# Designing an antibody Fv against a Rhodonellum lipocalin-like domain-containing protein

Target sequence: MDQGQTEVMAGHFLVGNWTNFEYEMDAFTMEKSKNLASNVYGYSFRKDGTLIQRSNSGWCGTPPVVTSDFQGTWRILGEEVIIEAKYWGGISVQTWKVTQLSNKTLRIEILSSEYREE

Starting Fv, with heavy and light chains each numbered sequentially: VH: EVQLQQSGPELEKPGASVKISCMASGYIFTHFFFNWVKQSNGKSLEWIGNIFPGSGETRYNQKFKDKATLTVDKSSSTAYMQLKSLTSEDSAVYYCAREDPGEFLIPIKVYWGQGTSVTVSS VL: DIVMTQSPATLSVTPGDRVSLSCRASQSIGYYLHWYQQKSHESPRLLIKYAHVSVIPSRFSGSGSGSDFTLSINSVEPEDVGVYYCQNRFSDPLTFGSGTKLEIK

Predicted starting complex, target first:
């Protein structure tokens, strides 16, 4: 177990709750929040490298949005963040690059996105 | 690379049935929805319905509920649409299209099959 | 059913023009709208999802929400010839507009 990796994530600016997503082609912004509302998309990043992904509960083509919480992990690799999380259909793996950071808004560029079976 | 390969053109008589296939490759078949779309007269587009290969769950446009049946074969990574009781109004090009796994997961690429022409003669 | 009304039916333009294509929904659909391009003898291609999100790097952008939506082409090129469709993604059935045909003069 890498103790140094855990300590780096403990102080990382991603720790906390994030919601209010605004999407671009291969990027999005999200806002820091004290808590996550039910049936609203969100992330909760924990100091120990775990995360909760609040995303679609199941097959969804139309509103209303219905969400469930899914377990995942996050880790830092250089300037990149590796996100591995369950979703209703399997496991998603994304590589992120933070391109802007302001008071409570974060802009993420998605470098890669893959899907795997559980 | 993701590909959706549809079966070839069909020429049928009124009252017959036809089964169109859409074979997927380059990704995990059970993780993405399939939509089926009808294009009449080279212009008018109509949503027929969709199917999730992982569960087999379907949704239909009410207009097509008694005309079309959507199925999947997981072992061959193929989606199917059967049209029954064909009439001249069923003459069209039919497309399959892979959908996103949800609004939240980004980036997402949408892929369409090449289309299958169905002609119903008198 | 939600009716999607596109205008104009045909738009004839000169290369380099900035153009806008209109799509109106018969009720509010929020941002749940997709735009597609179909070139002659090809399958439709998704250009814009959820009203504003570009799927491919291009001169196309989407705007609007609720019931009024616009697809804008920054600087029209000859390869942009084709038919453009909007589609309701708010509720079943996922209806399409009748399309706007883009032509070059």
């Amino acid at each position: 177990m890498d103790q140094g990796q855990t300590e780096v994530m403990a102080g990382h600016f991603l720790v906390g709750n994030w919601t209010n997503f605004e999407y671009e082609m291969d990027a999005f912004t999200m806002e820091k929040s004290k808590n996550l509302a039910s049936n609203v998309y969100g992330y909760s990043f924990r100091k120990d490298g775990t995360l909760i992904q609040r995303s679609n509960s199941g097959w969804c083509g139309t509103p209303p949005v219905v969400t469930s919480d899914f377990q995942g992990t996050w880790r830092i690799l250089g300037e990149e963040v590796i996100i591995e999380a369950k979703y209703w259909g399997g496991i998603s793996v994304q590589t992120w690059k933070v391109t802007q950071l302001s008071n409570k808004t974060l802009r993420i560029e998605i470098l890669s996105s893959e899907y795997r079976e559980e | 690379e993701v590909q959706l390969q549809q079966s070839g053109p069909e020429l049928e008589k009124p009252g017959a049935s036809v089964k169109i296939s859409c074979m997927a490759s380059g990704y995990i078949f059970t993780h993405f929805f399939f939509n089926w779309v009808k294009q009449s007269n080279g212009k008018s587009l109509e949503w027929i319905g969709n199917i999730f290969p992982g569960s087999g769950e379907t949704r239909y446009n009410q207009k097509f509920k008694d005309k079309a049946t959507l199925t999947v074969d997981k072992s061959s990574s193929t989606a199917y649409m059967q049209l029954k009781s064909l009439t001249s109004e069923d003459s069209a090009v039919y497309y399959c299209a892979r959908e996103d796994p949800g609004e939240f997961l980004i980036p997402i690429k949408v892929y369409w099959g090449q289309g299958t022409s169905v002609t119903v003669s008198s | 059913d939600i009716v999607m009304t596109q205008s104009p039916a045909t738009l004839s333009v000169t290369p380099g023009d900035r153009v806008s294509l209109s799509c109106r929904a018969s009720q509010s659909i929020g941002y749940y709208l997709h735009w597609y391009q179909q070139k002659s003898h090809e399958s439709p291609r998704l250009l814009i999802k959820y009203a504003h999100v570009s799927v491919i790097p291009s001169r196309f952008s989407g705007s609007g929400s609720g019931s009024d939506f616009t697809l804008s082409i920054n600087s029209v090129e000859p390869e942009d010839v084709g038919v453009y469709y909007c589609q309701n993604r708010f509720s079943d059935p996922l209806t399409f507009g009748s399309g706007t045909k883009l032509e070059i003069k």

All structures here were predicted, and every verdict on binding was computed from their interfaces rather than measured.

## Heavy CDR1, heavy CDR3 and the light-chain loops

The first mutant, heavy I28S + I106Y, was predicted to bind about as well as the parent (the best design so far), which was kept. Ile28 in CDR1 had rested on target Arg116 and Glu117, whereas serine only grazed Tyr115. In CDR3, Ile106 had skimmed target Gln94, while tyrosine hydrogen-bonded to Gln53 and lay against Ser92 and Tyr115. Loss and gain may have cancelled.

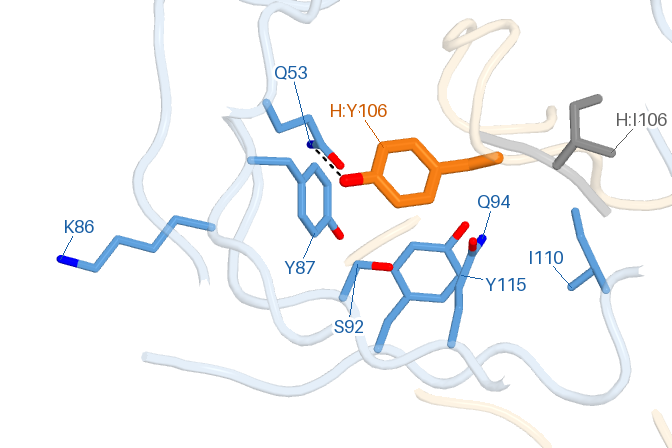
Heavy I106Y near target Gln53, Ser92 and Tyr115, with the old side chain gray, the new one orange and target residues blue. These views use one predicted model apiece and draw its polar contacts as dashes; the description keeps to bonds found in a majority of the models.

Heavy L105P + light F90Y was predicted to bind worse. Leu105 had no stable partner, and proline merely brushed target Gln94. In light CDR3, tyrosine met target Pro63 just as Phe90 had. Light Val53 lost target Glu24, but the contacts did not single out either edit.

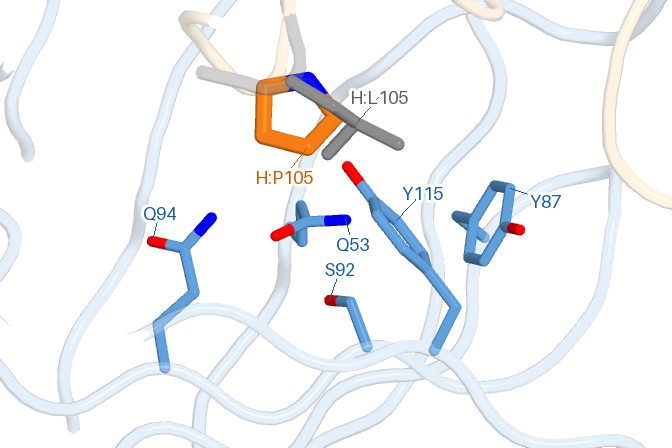
Heavy L105P near target Gln94 and Tyr115.

Heavy H31K was predicted to destabilize the complex severely. His31 had hydrogen-bonded to target Tyr87 and the Gly89 backbone while lying against Gly89, Arg116 and Glu117. Lysine kept Gly89 and Glu117 but lost Tyr87 and Arg116. A flexible, positively charged side chain may sit poorly beside that arginine.

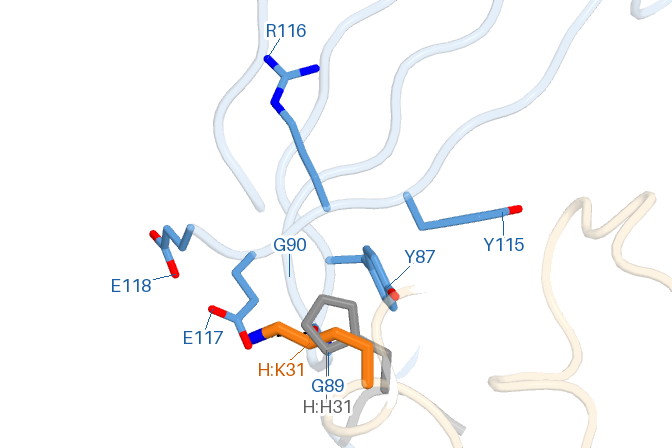
Heavy H31K near target Tyr87, Gly89, Arg116 and Glu117.

With light F90I, predicted binding was worse. Isoleucine still reached target Pro63, but elsewhere heavy Asn50 lost target Trp59, heavy Pro107 lost Ser113 and light Val53 lost Glu24. A flat ring probably supported the surrounding loops better than a branched side chain.

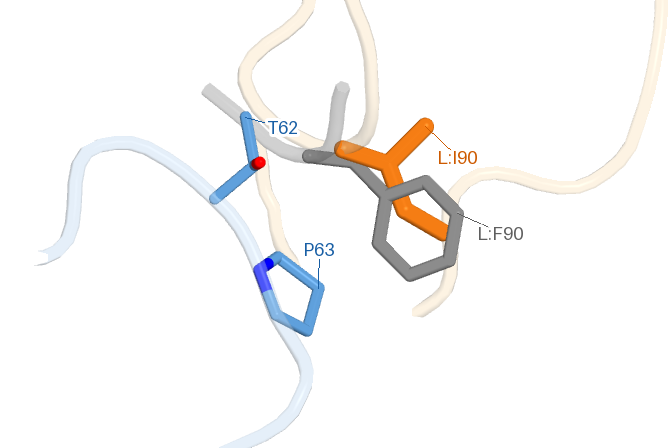
Light F90I beside target Thr62 and Pro63.

Heavy H31L + light V53I was predicted to bind better and became the parent. Leu31 gave up histidine's hydrogen bonds and nestled against target Tyr115, Arg116 and Glu117, where an aromatic ring and the carbon stems of charged residues could accommodate a nonpolar partner. In light CDR2, Ile53 kept valine's contact with target Tyr23 but not Glu24. Neither edit was tested alone, so the credit could not be divided.

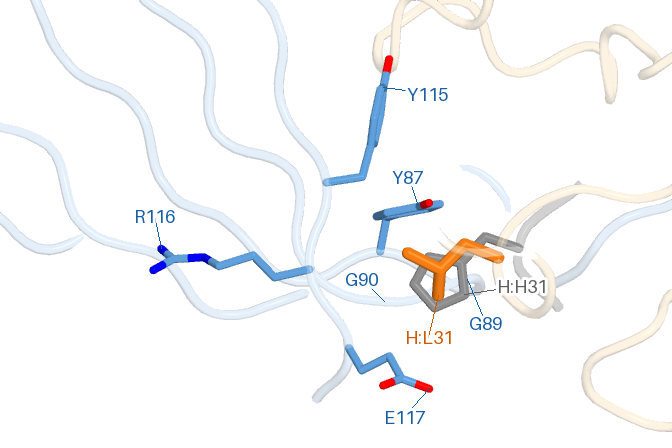
Heavy H31L near target Tyr115, Arg116 and Glu117.

## Heavy CDR3 and the pocket at target Tyr41

Heavy G102L + F104L was predicted to bind far worse. Gly102 had grazed target Asn56, whereas leucine there leaned on Tyr115. Phe104 had met target Tyr41 and hydrogen-bonded through its backbone to Tyr23. Leu104 kept both and also reached Phe21, Tyr43, Gln53 and Ser55, although heavy Glu57 lost a hydrogen bond to target Trp59. Touching more residues evidently did not ensure a better fit; the loop may have missed the aromatic ring or glycine's flexibility.

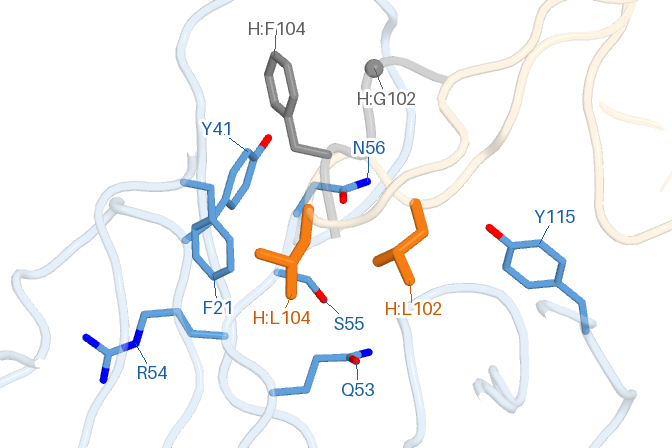
Heavy G102L + F104L near target Phe21, Tyr41, Asn56 and Tyr115.

For heavy L31D + F104W, the prediction was a strongly destabilized complex. No reliable pose emerged, so nothing could be said about what replaced the Leu31 and Phe104 contacts. Aspartate might be repelled by target Glu117, and tryptophan might be too bulky near Tyr41, but both ideas remained conjecture.

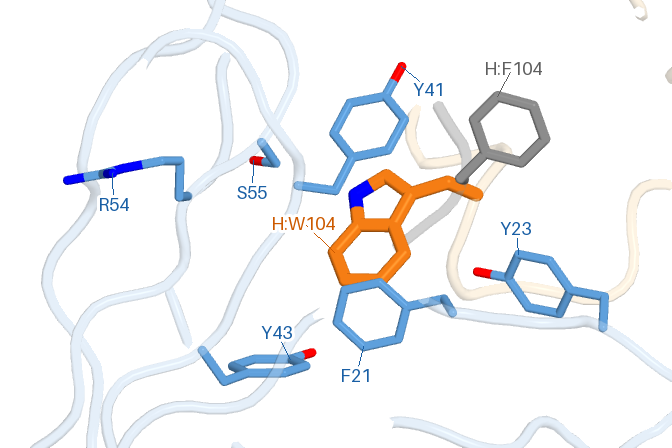
Heavy F104W near target Phe21, Tyr23, Tyr41 and Tyr43.

Heavy F104D + I106E was predicted to bind much worse. The pose shifted, and position 104 left target Tyr23 and Tyr41 to hydrogen-bond with Asn17. Ile106 had just reached target Tyr115, while glutamate found no lasting partner. Heavy Ile28 and Leu31 lost target Arg116, and heavy Phe52 lost Trp59. Burying carboxylates against an aromatic surface is costly, which could explain the move.

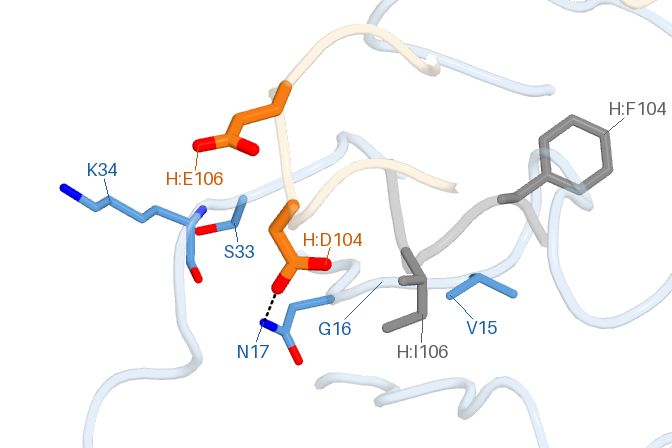
Heavy F104D + I106E near target Asn17, with the old binder laid onto the new pose.

## Loops facing target Trp59, Trp88 and Thr62

Heavy R59K, in CDR2, left predicted binding essentially unchanged, so the parent stayed. Lysine lay against target Trp59 as arginine had, suggesting that either long, positively charged side chain could cover the indole ring.

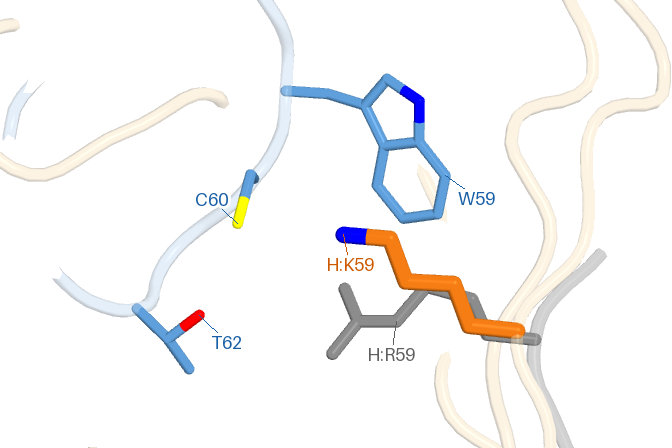
Heavy R59K beside target Trp59 and Cys60.

Heavy I106P was predicted to bind much like the parent and was not kept. Where isoleucine had only skimmed target Tyr115, proline formed a backbone hydrogen bond to it and pressed against Gln94, Ile110 and Ser113. Heavy Phe33 gained target Trp88 while heavy Ile28 lost Arg116, and the rearrangement brought no net benefit.

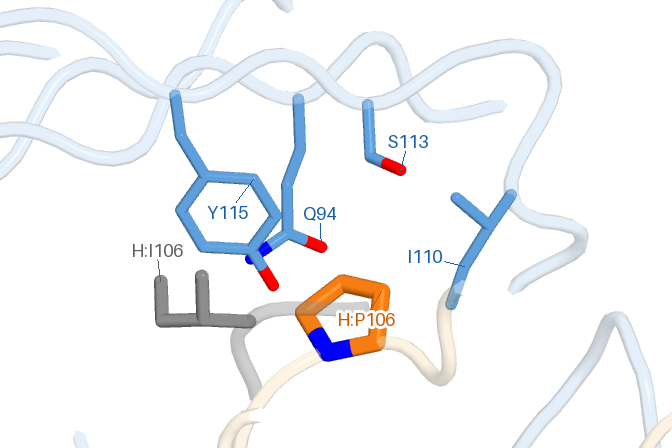
Heavy I106P near target Gln94, Ile110, Ser113 and Tyr115, with the old binder laid onto the new pose.

Predicted stability hardly moved with heavy G102D, which was also set aside. Aspartate turned glycine's faint contact with target Asn56 into a hydrogen bond, perhaps just repaying the cost of stripping water from its charge. Glycine was therefore not essential here.

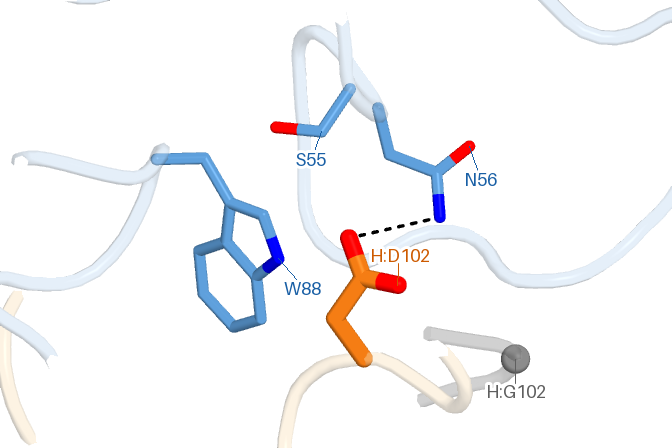
Heavy G102D beside target Asn56 and Trp88, with the old binder laid onto the new pose.

Heavy G102Y + light L94Y was predicted to destabilize the complex. Tyr102 settled against target Tyr87 instead of brushing Asn56. In light CDR3, Leu94 had grazed target Thr62, and tyrosine did little more, skimming Cys60 too. With both leucine and tyrosine at heavy 102 appearing in poorer mutants, bulk there seemed suspect, though it was never isolated.

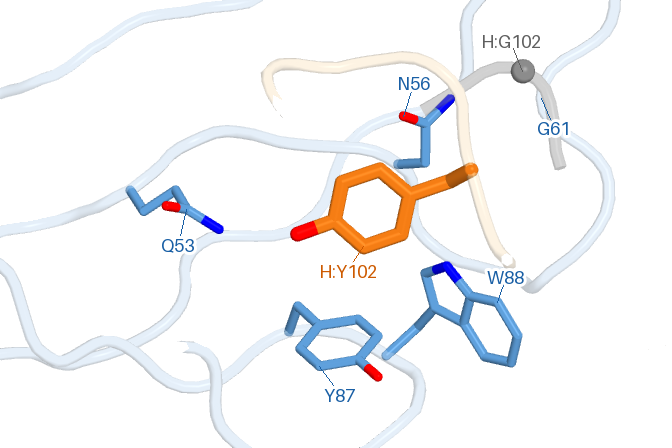
Heavy G102Y near target Asn56, Tyr87 and Trp88.

The mutant heavy R59M + light L94E was predicted to bind worse. Methionine preserved arginine's contact with target Trp59, and Glu94 sat more closely against target Thr62 than leucine had. Losing a cation beside the indole or adding an unpaired negative charge could each have been responsible.

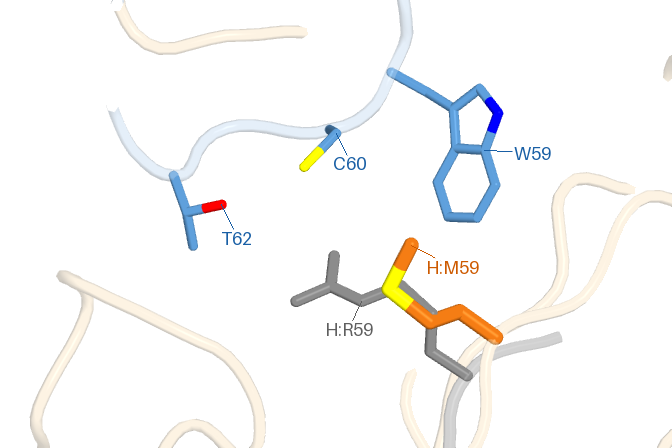
Heavy R59M beside target Trp59 and Cys60.

Heavy P101L + E103P was predicted to stabilize the complex, and both edits were carried forward. Pro101 had rested on target Trp88, while leucine only brushed Trp59 and Trp88. Glu103 had scarcely reached target Asn56, but Pro103 formed a backbone-to-backbone hydrogen bond with it and fitted against Gln53, Tyr87 and Ser92. Nearby, the backbones of heavy Gly102 and Phe104 gained hydrogen bonds to target Trp88 and Tyr41, respectively, and heavy Leu105 reached Asn56. Proline restricts backbone shape, so moving it plausibly reshaped CDR3 to suit this surface.

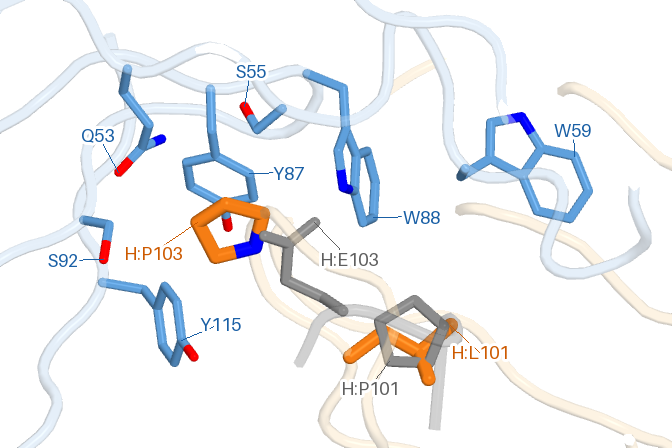
Heavy P101L + E103P near target Gln53, Tyr87, Trp88 and Ser92, with the old binder laid onto the new pose.

Heavy F33L, in CDR1, was predicted to bind better and gave the next parent. Both phenylalanine and leucine lay against target Trp59, so the contacts did not explain the gain. The smaller side chain may have fitted more comfortably beside the indole.

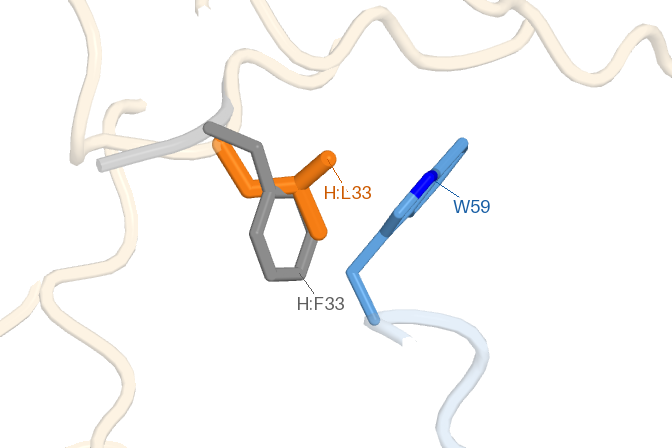
Heavy F33L beside target Trp59.

Heavy P107Q + light R89Y was predicted to bind worse and was dropped. Pro107 had no steady partner, and glutamine only grazed target Gln94 and Ile110. In light CDR3, Arg89 had skimmed target Gly61, Thr62 and Pro63, whereas tyrosine pressed on the first two. Meanwhile, heavy Asn50 lost target Trp59 and heavy Pro103 lost Ser92, suggesting that a local gain came at the expense of the central fit.

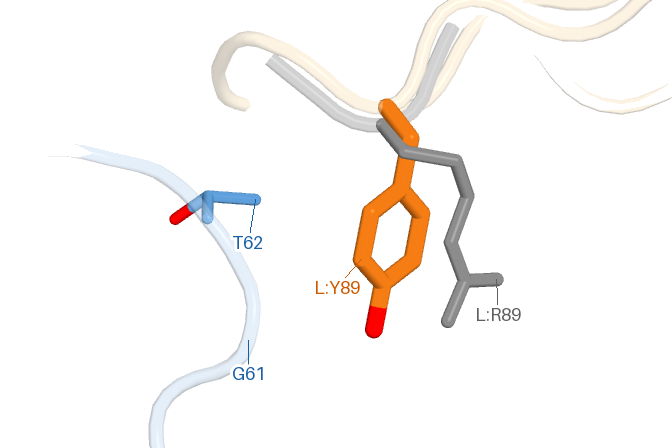
Light R89Y beside target Gly61 and Thr62.

## The whole interface

The best design combined heavy H31L + F33L + P101L + E103P with light V53I. It was predicted to bind far better than the starting Fv, with a confidently modelled interface.

Its sequence: VH: EVQLQQSGPELEKPGASVKISCMASGYIFTLFLFNWVKQSNGKSLEWIGNIFPGSGETRYNQKFKDKATLTVDKSSSTAYMQLKSLTSEDSAVYYCAREDLGPFLIPIKVYWGQGTSVTVSS VL: DIVMTQSPATLSVTPGDRVSLSCRASQSIGYYLHWYQQKSHESPRLLIKYAHISVIPSRFSGSGSGSDFTLSINSVEPEDVGVYYCQNRFSDPLTFGSGTKLEIK

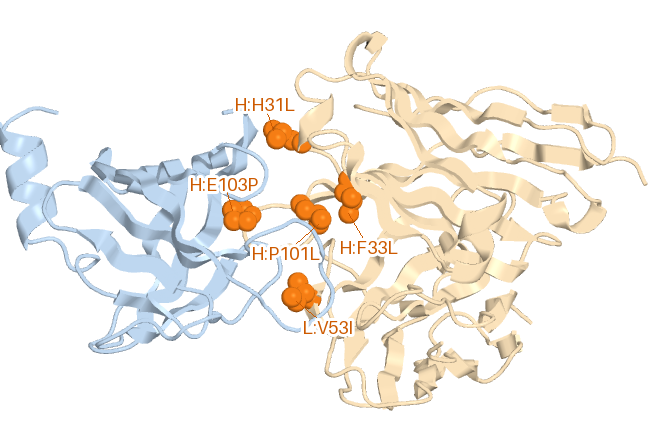
The final complex, with the target pale blue, the binder pale orange and side chains that differ from the start as orange spheres.

The predictions favored nonpolar side chains against the target's aromatic residues, supported by backbone hydrogen bonds. In heavy CDR3, they favored Phe104 among target Phe21, Tyr41 and Tyr43, and Pro103, introduced together with Leu101, against Gln53, Asn56 and Tyr87. Target Trp59 and Trp88 were covered by heavy Phe52 and Leu105, with Trp59 also met by heavy Leu33, Asn50, Glu57 and a long cationic residue at 59. At the edges, the favored arrangement placed heavy Leu31 on target Tyr115 and Arg116, light Ile53 on Tyr23, and light Phe90 on Pro63.

The clearest edits to avoid were lysine at heavy 31 and isoleucine at light 90. Replacing heavy Phe104, placing aspartate at heavy 31, adding bulk at heavy 102, or changing light 89 or 94 also accompanied worse predicted binding, although only in paired edits. Heavy 106 tolerated tyrosine or proline, but extra contacts alone were a poor guide to what the predictions favored.